# Antibody Fv mutations against ribosomal protein bS20

The antibody Fv covered a mostly helical surface of small ribosomal subunit protein bS20. One part of this surface offered methionine and leucine side chains among charged neighbours, while the other was rich in arginine and asparagine.

Target sequence: MANSKSALKRIRTSERNRLRNKSYKSAVRTLMKKYLQAVEEYAASPTPENKAVVDQRMSAAYSKIDKAVKRSVLHRNNGARKKARLAKALQQVASAS

Starting Fv: VH: QVQLVQSGAEVKKPGASVKVSCKGSGYTFTDHFMHWVRQAPGQRLEWIGEIDIELNYAYYNQKFKGRVTLTVDISASTAYMELSSLRSEDTAVYYCARQNEDDEGRVRVDVWGQGTLVTVSS VL: DVVMTQSPLSLPVTPGEPASISCRSSQSLELIPPNNLLNWYLQKPGQSPQLLIYGASNRFSGVPDRFSGSGSGTDFTLKISRVEAEDVGVYYCMQLFEGPRTFGQGTKVEIK

A model of the two together, with the target as the first chain:
Amino acid sequence: MANSKSALKRIRTSERNRLRNKSYKSAVRTLMKKYLQAVEEYAASPTPENKAVVDQRMSAAYSKIDKAVKRSVLHRNNGARKKARLAKALQQVASAS
Amino acid sequence: QVQLVQSGAEVKKPGASVKVSCKGSGYTFTDHFMHWVRQAPGQRLEWIGEIDIELNYAYYNQKFKGRVTLTVDISASTAYMELSSLRSEDTAVYYCARQNEDDEGRVRVDVWGQGTLVTVSS
Amino acid sequence: DVVMTQSPLSLPVTPGEPASISCRSSQSLELIPPNNLLNWYLQKPGQSPQLLIYGASNRFSGVPDRFSGSGSGTDFTLKISRVEAEDVGVYYCMQLFEGPRTFGQGTKVEIK
């Protein structure tokens, strides 16, 4: 096998990129879950403290989505749709009152 | 290959509840939203809601506020729609439908179940 | 709610002739240009809806090339270049831009 050292480097670089992208996607999913949990807690108890948690977790999720888009882990349309999902969740519980 | 199979027809009395199941096969169940849509006789299609299966979070048409619950059993690759306090106007065919999204964020609701007739009569 | 308005509601056609169906939304369906969150469906008699077009203009896999979609923003068109007998049924547009998701009234295409 000629070029085995070069082929091994390419495999390791490709695997490292794959794992980095998976890590970004997993972090986005985790932050979205935390936000949705805060939205449900706010819906059950609409206090200023619970609203502040919603706002804080929205900012964290939006920031990670934006970073994932900037690094081409997510297409800009997929990022926009994720943000729209987060906004809709809050609208859904606010309208119910 | 991709297939959604729904539970059978139901006849219910007003005030009862119905729970329709939708089993998905041929794809990774948690990668997709599941929509629920109904069609009363002679009427247009009407969206009931959708569930993000991965995040286990549902979005509802406010018309059904408080009467509909969307759930999933991931281990069974099955989504459920429960509609309570049934009325005669809830008589319809109920569909589940899978949402797909491509790498450019284009969204399609592409595979539909065969439909479940729910008849509400006294 | 986003109101979807189809025209015509009834469309008798002669086989081999073109057909055109309009769908208008009460607000723009464009998320990030050129992504328009509008799908077209055919519901044949006694069947579930089947997807024809997604993203306003993208033909779904297995759909004959006589079907095409166009438009953006609030105005969308489905065209059938040559209607065949198997194309009869009710055509629906569906918006996926905003909840609740909404459908047009339907356009019944039938052979005259």

All structures and binding outcomes here were predicted by computer, and none was measured. Binder residues carry the prefix VH or VL, and unprefixed residues belong to the target. Numbering runs sequentially along each chain rather than following an antibody scheme. Each candidate was made from, and compared with, the parent, meaning the best design up to that point.

## VH Phe33→Pro

VH Phe33, in CDR-H1, rested against Arg85. Replacing it with proline was predicted to impair binding. The candidate could not be placed reliably on the target, but a plausible cost was the loss of an aromatic face beside the arginine's flat, charged end.

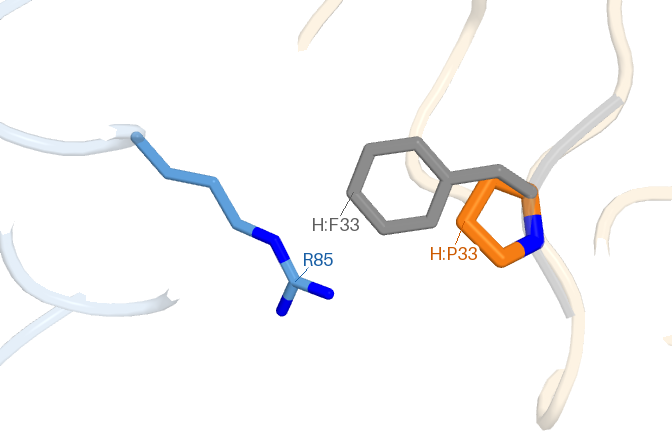
VH Phe33→Pro overlaid on the parent's pose near Arg85, with the old side chain gray, the new one orange and the target blue. These views use one predicted model apiece and draw its polar contacts as dashes; a bond that most other predictions lack is treated as absent in the text.

## VH Glu104→His + VH Val107→Ala

In CDR-H3, VH Glu104 touched His75 and made a backbone hydrogen bond to Asn77, while VH Val107 lay against Arg81. The pair of mutations came out ahead in the prediction and was carried forward.

Both new residues kept those contacts, and the histidine added a backbone hydrogen bond to His75. Between them, VH Gly105 switched its backbone bond from Asn78 to Arg81. The loop may have settled into a better fit, though neither mutation could be credited separately.

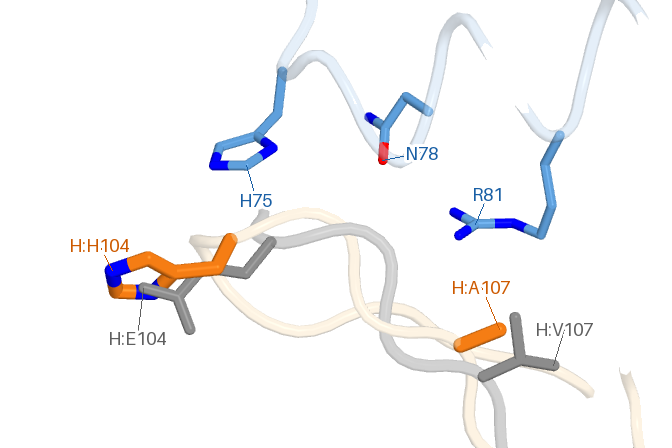
VH Glu104→His + VH Val107→Ala with His75, Asn78 and Arg81.

## VH Gly105→Ala

VH Gly105 now supplied a backbone hydrogen bond from CDR-H3 to Arg81. With alanine there, the candidate fell far behind in the prediction, and no dependable pose emerged. Glycine permits backbone angles that other residues resist, so even a methyl group may have distorted or crowded the loop.

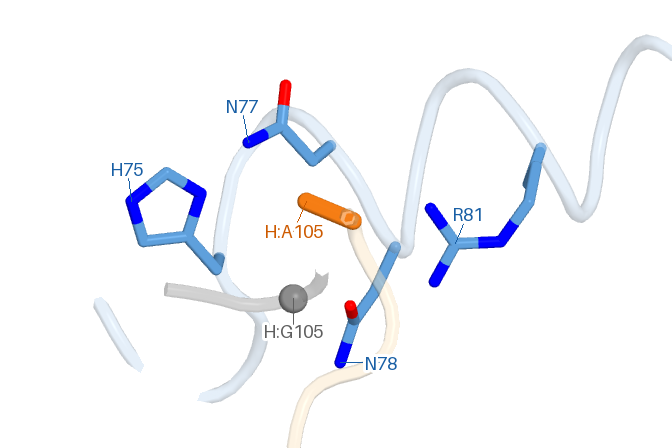
VH Gly105→Ala overlaid on the parent's pose, with His75, Asn77, Asn78 and Arg81.

## VH Ala107→Met

The short side chain of VH Ala107 sat against Arg81. Methionine was predicted to impair binding severely, and its contacts were uncertain. Since both valine and alanine had fitted here, the longer side chain probably ran out of room.

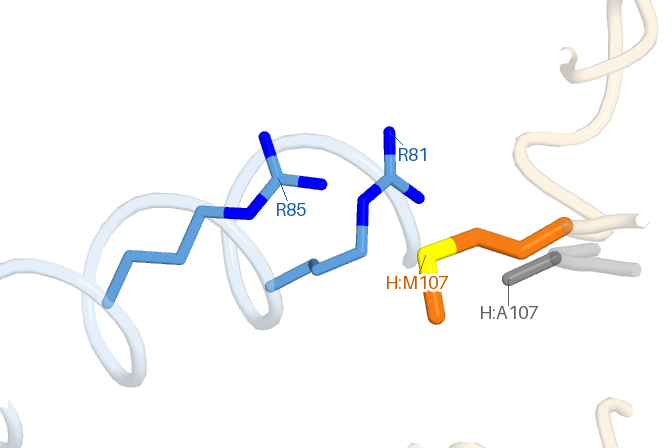
VH Ala107→Met with Arg81 and Arg85.

## VL Ile32→Gly

In CDR-L1, VL Ile32 contacted Arg76 and Ala80. The glycine candidate came out far behind in the prediction, without a trustworthy pose. Removing the side chain would sacrifice nonpolar contact and loosen the loop, either of which might have mattered in this parent.

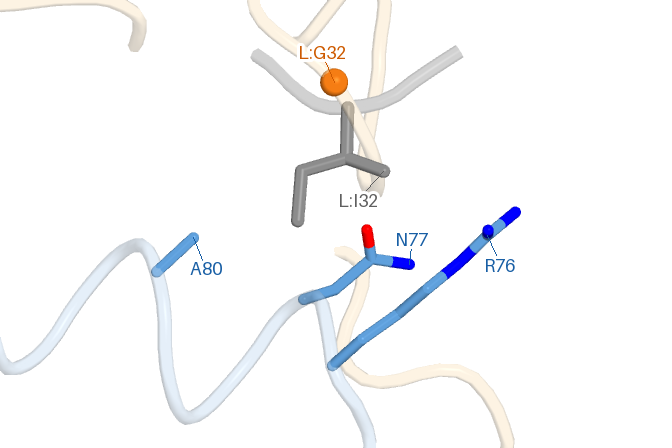
VL Ile32→Gly overlaid on the parent's pose, with Arg76, Asn77 and Ala80.

## VH Phe33→Asp

This mutation exchanged the ring of VH Phe33, which lay on Arg85, for a short acid. A large loss of binding was predicted, and the complex could not be modelled with confidence. Aspartate can pair with arginine, but here it may have lacked the reach or orientation to make up for the ring.

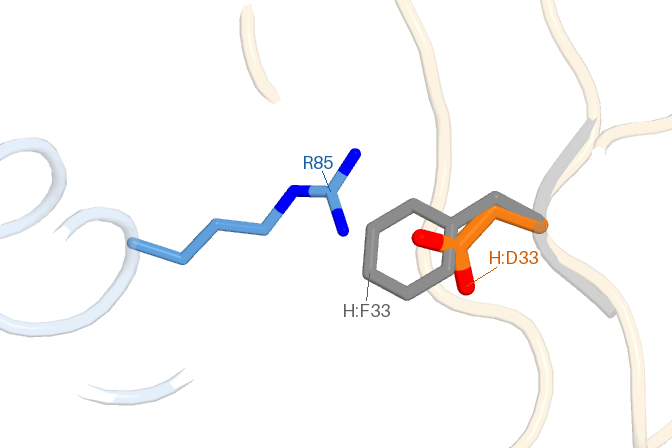
VH Phe33→Asp overlaid on the parent's pose beside Arg85.

## VH Glu101→Thr

VH Glu101, in CDR-H3, hydrogen-bonded to Asn78 and lay along Arg81, forming a salt bridge with it. Threonine was predicted to impair binding greatly. Its placement was unresolved, but a short, neutral side chain could not preserve the salt bridge, which likely explained the loss.

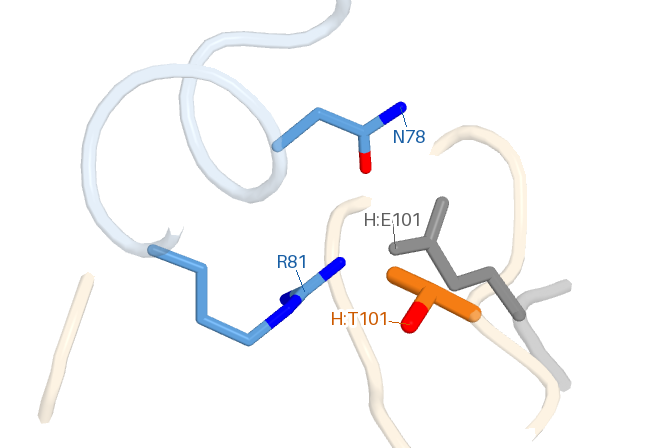
VH Glu101→Thr overlaid on the parent's pose, with Asn78 and Arg81.

## VL Pro33→Asn + VL Asn35→Gly

Within CDR-L1, VL Pro33 made a backbone hydrogen bond to Arg76, and VL Asn35 touched and hydrogen-bonded to Asn77. Together the mutations left the candidate far behind in the prediction, with no reliable pose. Lost proline rigidity, the missing amide at VL position 35, or both could have been responsible.

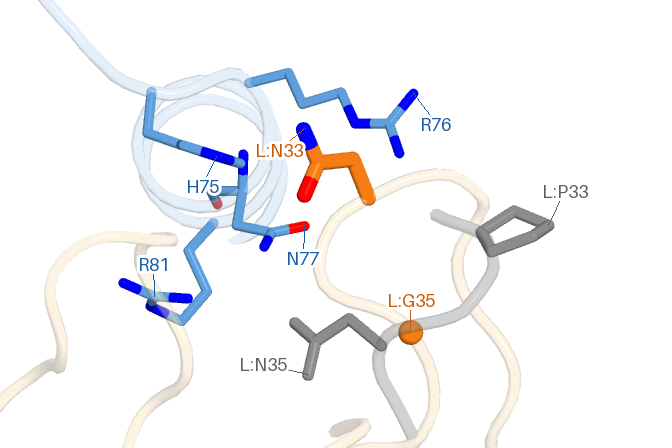
VL Pro33→Asn + VL Asn35→Gly overlaid on the parent's pose, with His75, Arg76, Asn77 and Arg81.

## VL Gly99→Ile

VL Gly99, in CDR-L3, only grazed Lys88. Isoleucine was predicted to improve binding, and this candidate became the parent.

The new residue packed against Lys88 and formed a backbone hydrogen bond to it. Lysine has a long hydrocarbon stem below its charge, which probably gave the branched side chain a useful surface to cover.

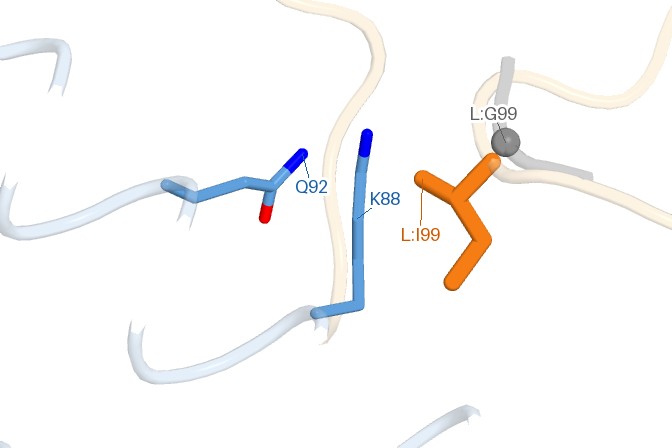
VL Gly99→Ile with Lys88 and Gln92.

## VL Pro33→Leu

Here VL Pro33, with its backbone bond to Arg76, was changed alone. Predicted binding dropped sharply, and the new contacts could not be established. Both candidates lacking this proline had fared badly, suggesting that its ring held CDR-L1 in a shape suited to the target.

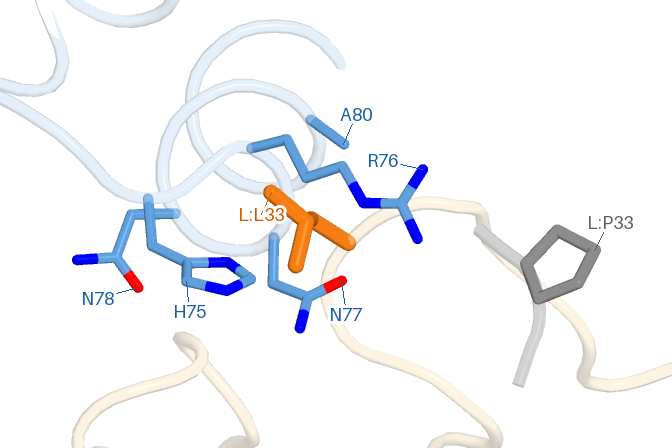
VL Pro33→Leu overlaid on the parent's pose, with His75, Arg76, Asn77, Asn78 and Ala80.

## VL Ile32→Ser

VL Ile32, still lying against Arg76 and Ala80, was replaced with a small polar residue. The candidate came out far behind in the prediction. Serine made no consistent contact with the target, and VL Asn35 lost its hydrogen bond to Asn77. As with glycine, the result suggested that this parent relied on isoleucine's bulk to seat the loop.

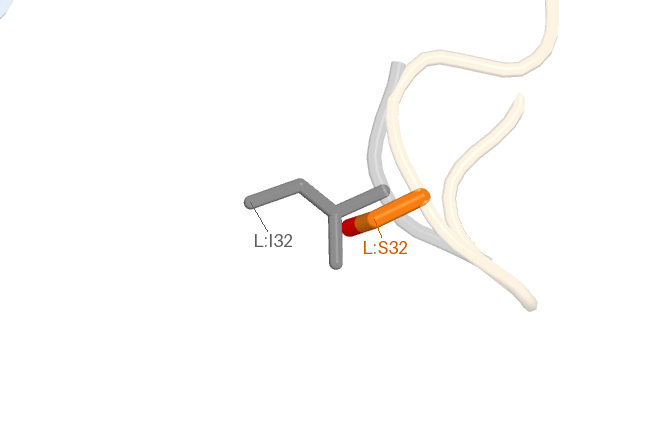
VL Ile32→Ser with the parent overlaid on the new pose and no target residue near enough to draw.

## VH Gln99→Glu

VH Gln99, in CDR-H3, hydrogen-bonded to Arg85. Turning its amide into an acid was predicted to improve binding greatly, and the mutation was kept.

Glutamate formed salt bridges with both Arg81 and Arg85, so the likely benefit was a negative charge serving two arginines with almost no change in size. The loop's backbone hydrogen bonds also shifted: VH Asp102 and VH Gly105 gained bonds to Asn78, while those from VH His104 to His75 and Asn77, and from VH Gly105 to Arg81, disappeared. In CDR-H2, VH Leu55 gained contact with Lys33.

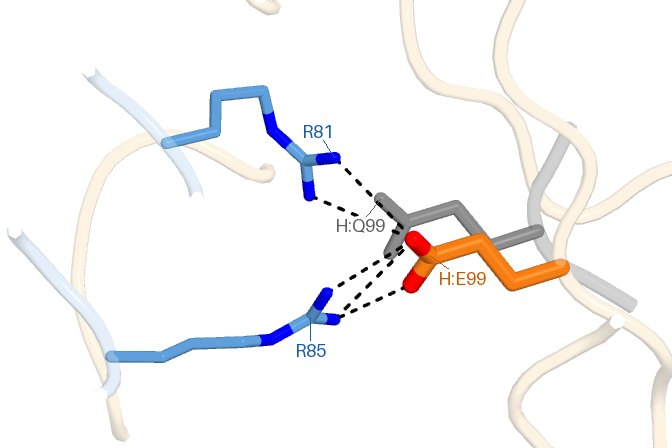
VH Gln99→Glu with Arg81 and Arg85.

## VH His104→Leu

In the new parent, VH His104 simply leaned on His75. The leucine candidate came out about level in the prediction and was not adopted. Leucine made the same contact, suggesting that histidine's polar ring was not needed here.

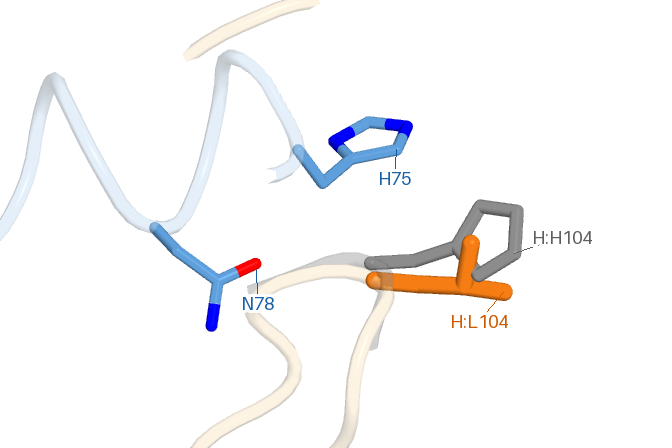
VH His104→Leu with His75 and Asn78.

## VH Phe33→Pro + VL Ile32→Gly

VH Phe33 still rested on Arg85, while VL Ile32 now touched Arg76 and Asn77, with a backbone hydrogen bond to the latter. Predicted binding was essentially unchanged by the pair, and the parent was retained.

Both new residues only brushed those partners, and VL Asn35 stopped packing against Asn77. However, VH Leu55 gained contact with Leu36, VH Ala58 made a backbone hydrogen bond to Gln92, and VH Tyr59 bonded to the backbone of Arg85.

Each mutation had been harmful alone in an earlier parent. The added CDR-H2 contacts, or the mutations adopted since, may have compensated, but the contacts did not settle why.

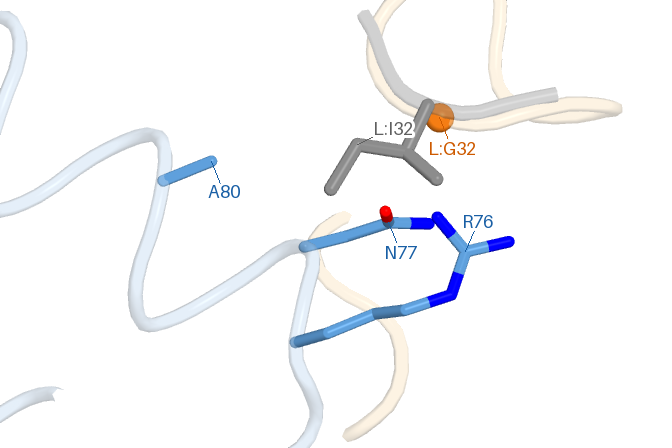
The VL Ile32→Gly mutation of this pair, with Arg76, Asn77 and Ala80.

## VH Asp103→Ser

VH Asp103, in CDR-H3, made only glancing contact with His75 and Asn78. Serine made no appreciable difference to predicted binding, so the parent stayed. It was just as peripheral, although VH His104 regained its backbone bond to Asn77. This acid, having no salt bridge to the target, apparently contributed little.

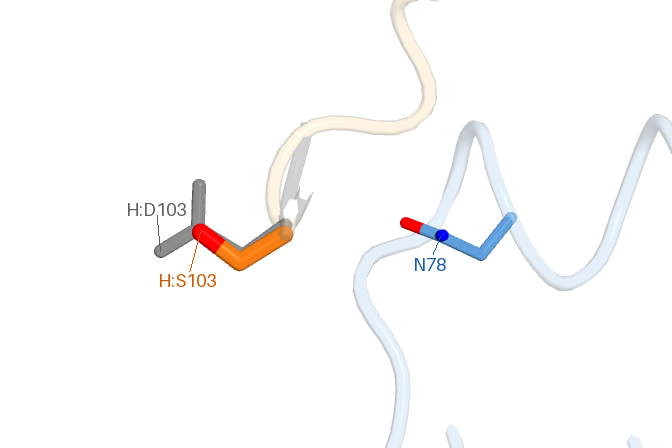
VH Asp103→Ser beside Asn78.

## The resulting design and what bS20 favored

The best design carried VH Gln99→Glu + VH Glu104→His + VH Val107→Ala + VL Gly99→Ile. It came out far ahead of the start in the prediction, with a confidently modelled interface.

Final Fv: VH: QVQLVQSGAEVKKPGASVKVSCKGSGYTFTDHFMHWVRQAPGQRLEWIGEIDIELNYAYYNQKFKGRVTLTVDISASTAYMELSSLRSEDTAVYYCARENEDDHGRARVDVWGQGTLVTVSS VL: DVVMTQSPLSLPVTPGEPASISCRSSQSLELIPPNNLLNWYLQKPGQSPQLLIYGASNRFSGVPDRFSGSGSGTDFTLKISRVEAEDVGVYYCMQLFEIPRTFGQGTKVEIK

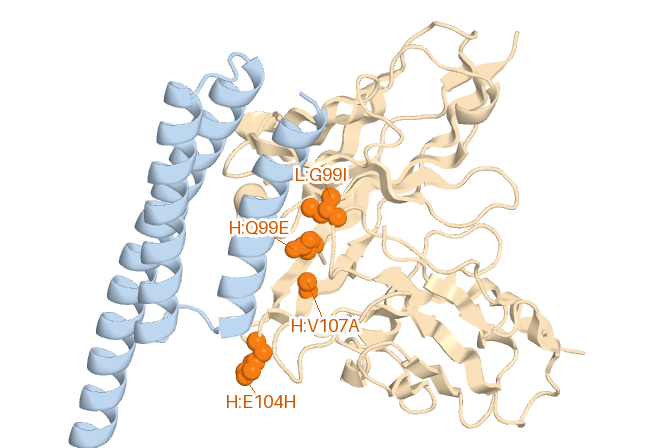
The whole final complex, with the target pale blue, the binder pale orange and side chains that differ from the start as orange spheres.

The predictions favored well-placed acids around Arg81 and Arg85. VH Glu99 bridged both, VH Glu101 paired with Arg81, and VH Glu50 paired with Arg85. Negative charge was not useful everywhere, being dispensable at VH position 103 and harmful at VH position 33.

Around this center, the predictions favored glycine at VH position 105, a small side chain at VH position 107, proline at VL position 33 and isoleucine at VL position 99 against Lys88. VH position 104 accepted histidine or leucine. VH Glu54, VH Leu55 and VH Tyr57 covered the surface from Arg29 to Glu40, though they were never varied.

VH Phe33 and VL Ile32 remained the safer choices, even though the best design tolerated their joint replacement. The changes to avoid, by these predictions, were added bulk at VH position 105, a long side chain at VH position 107, loss of the acid at VH position 101, and removal of VL Pro33.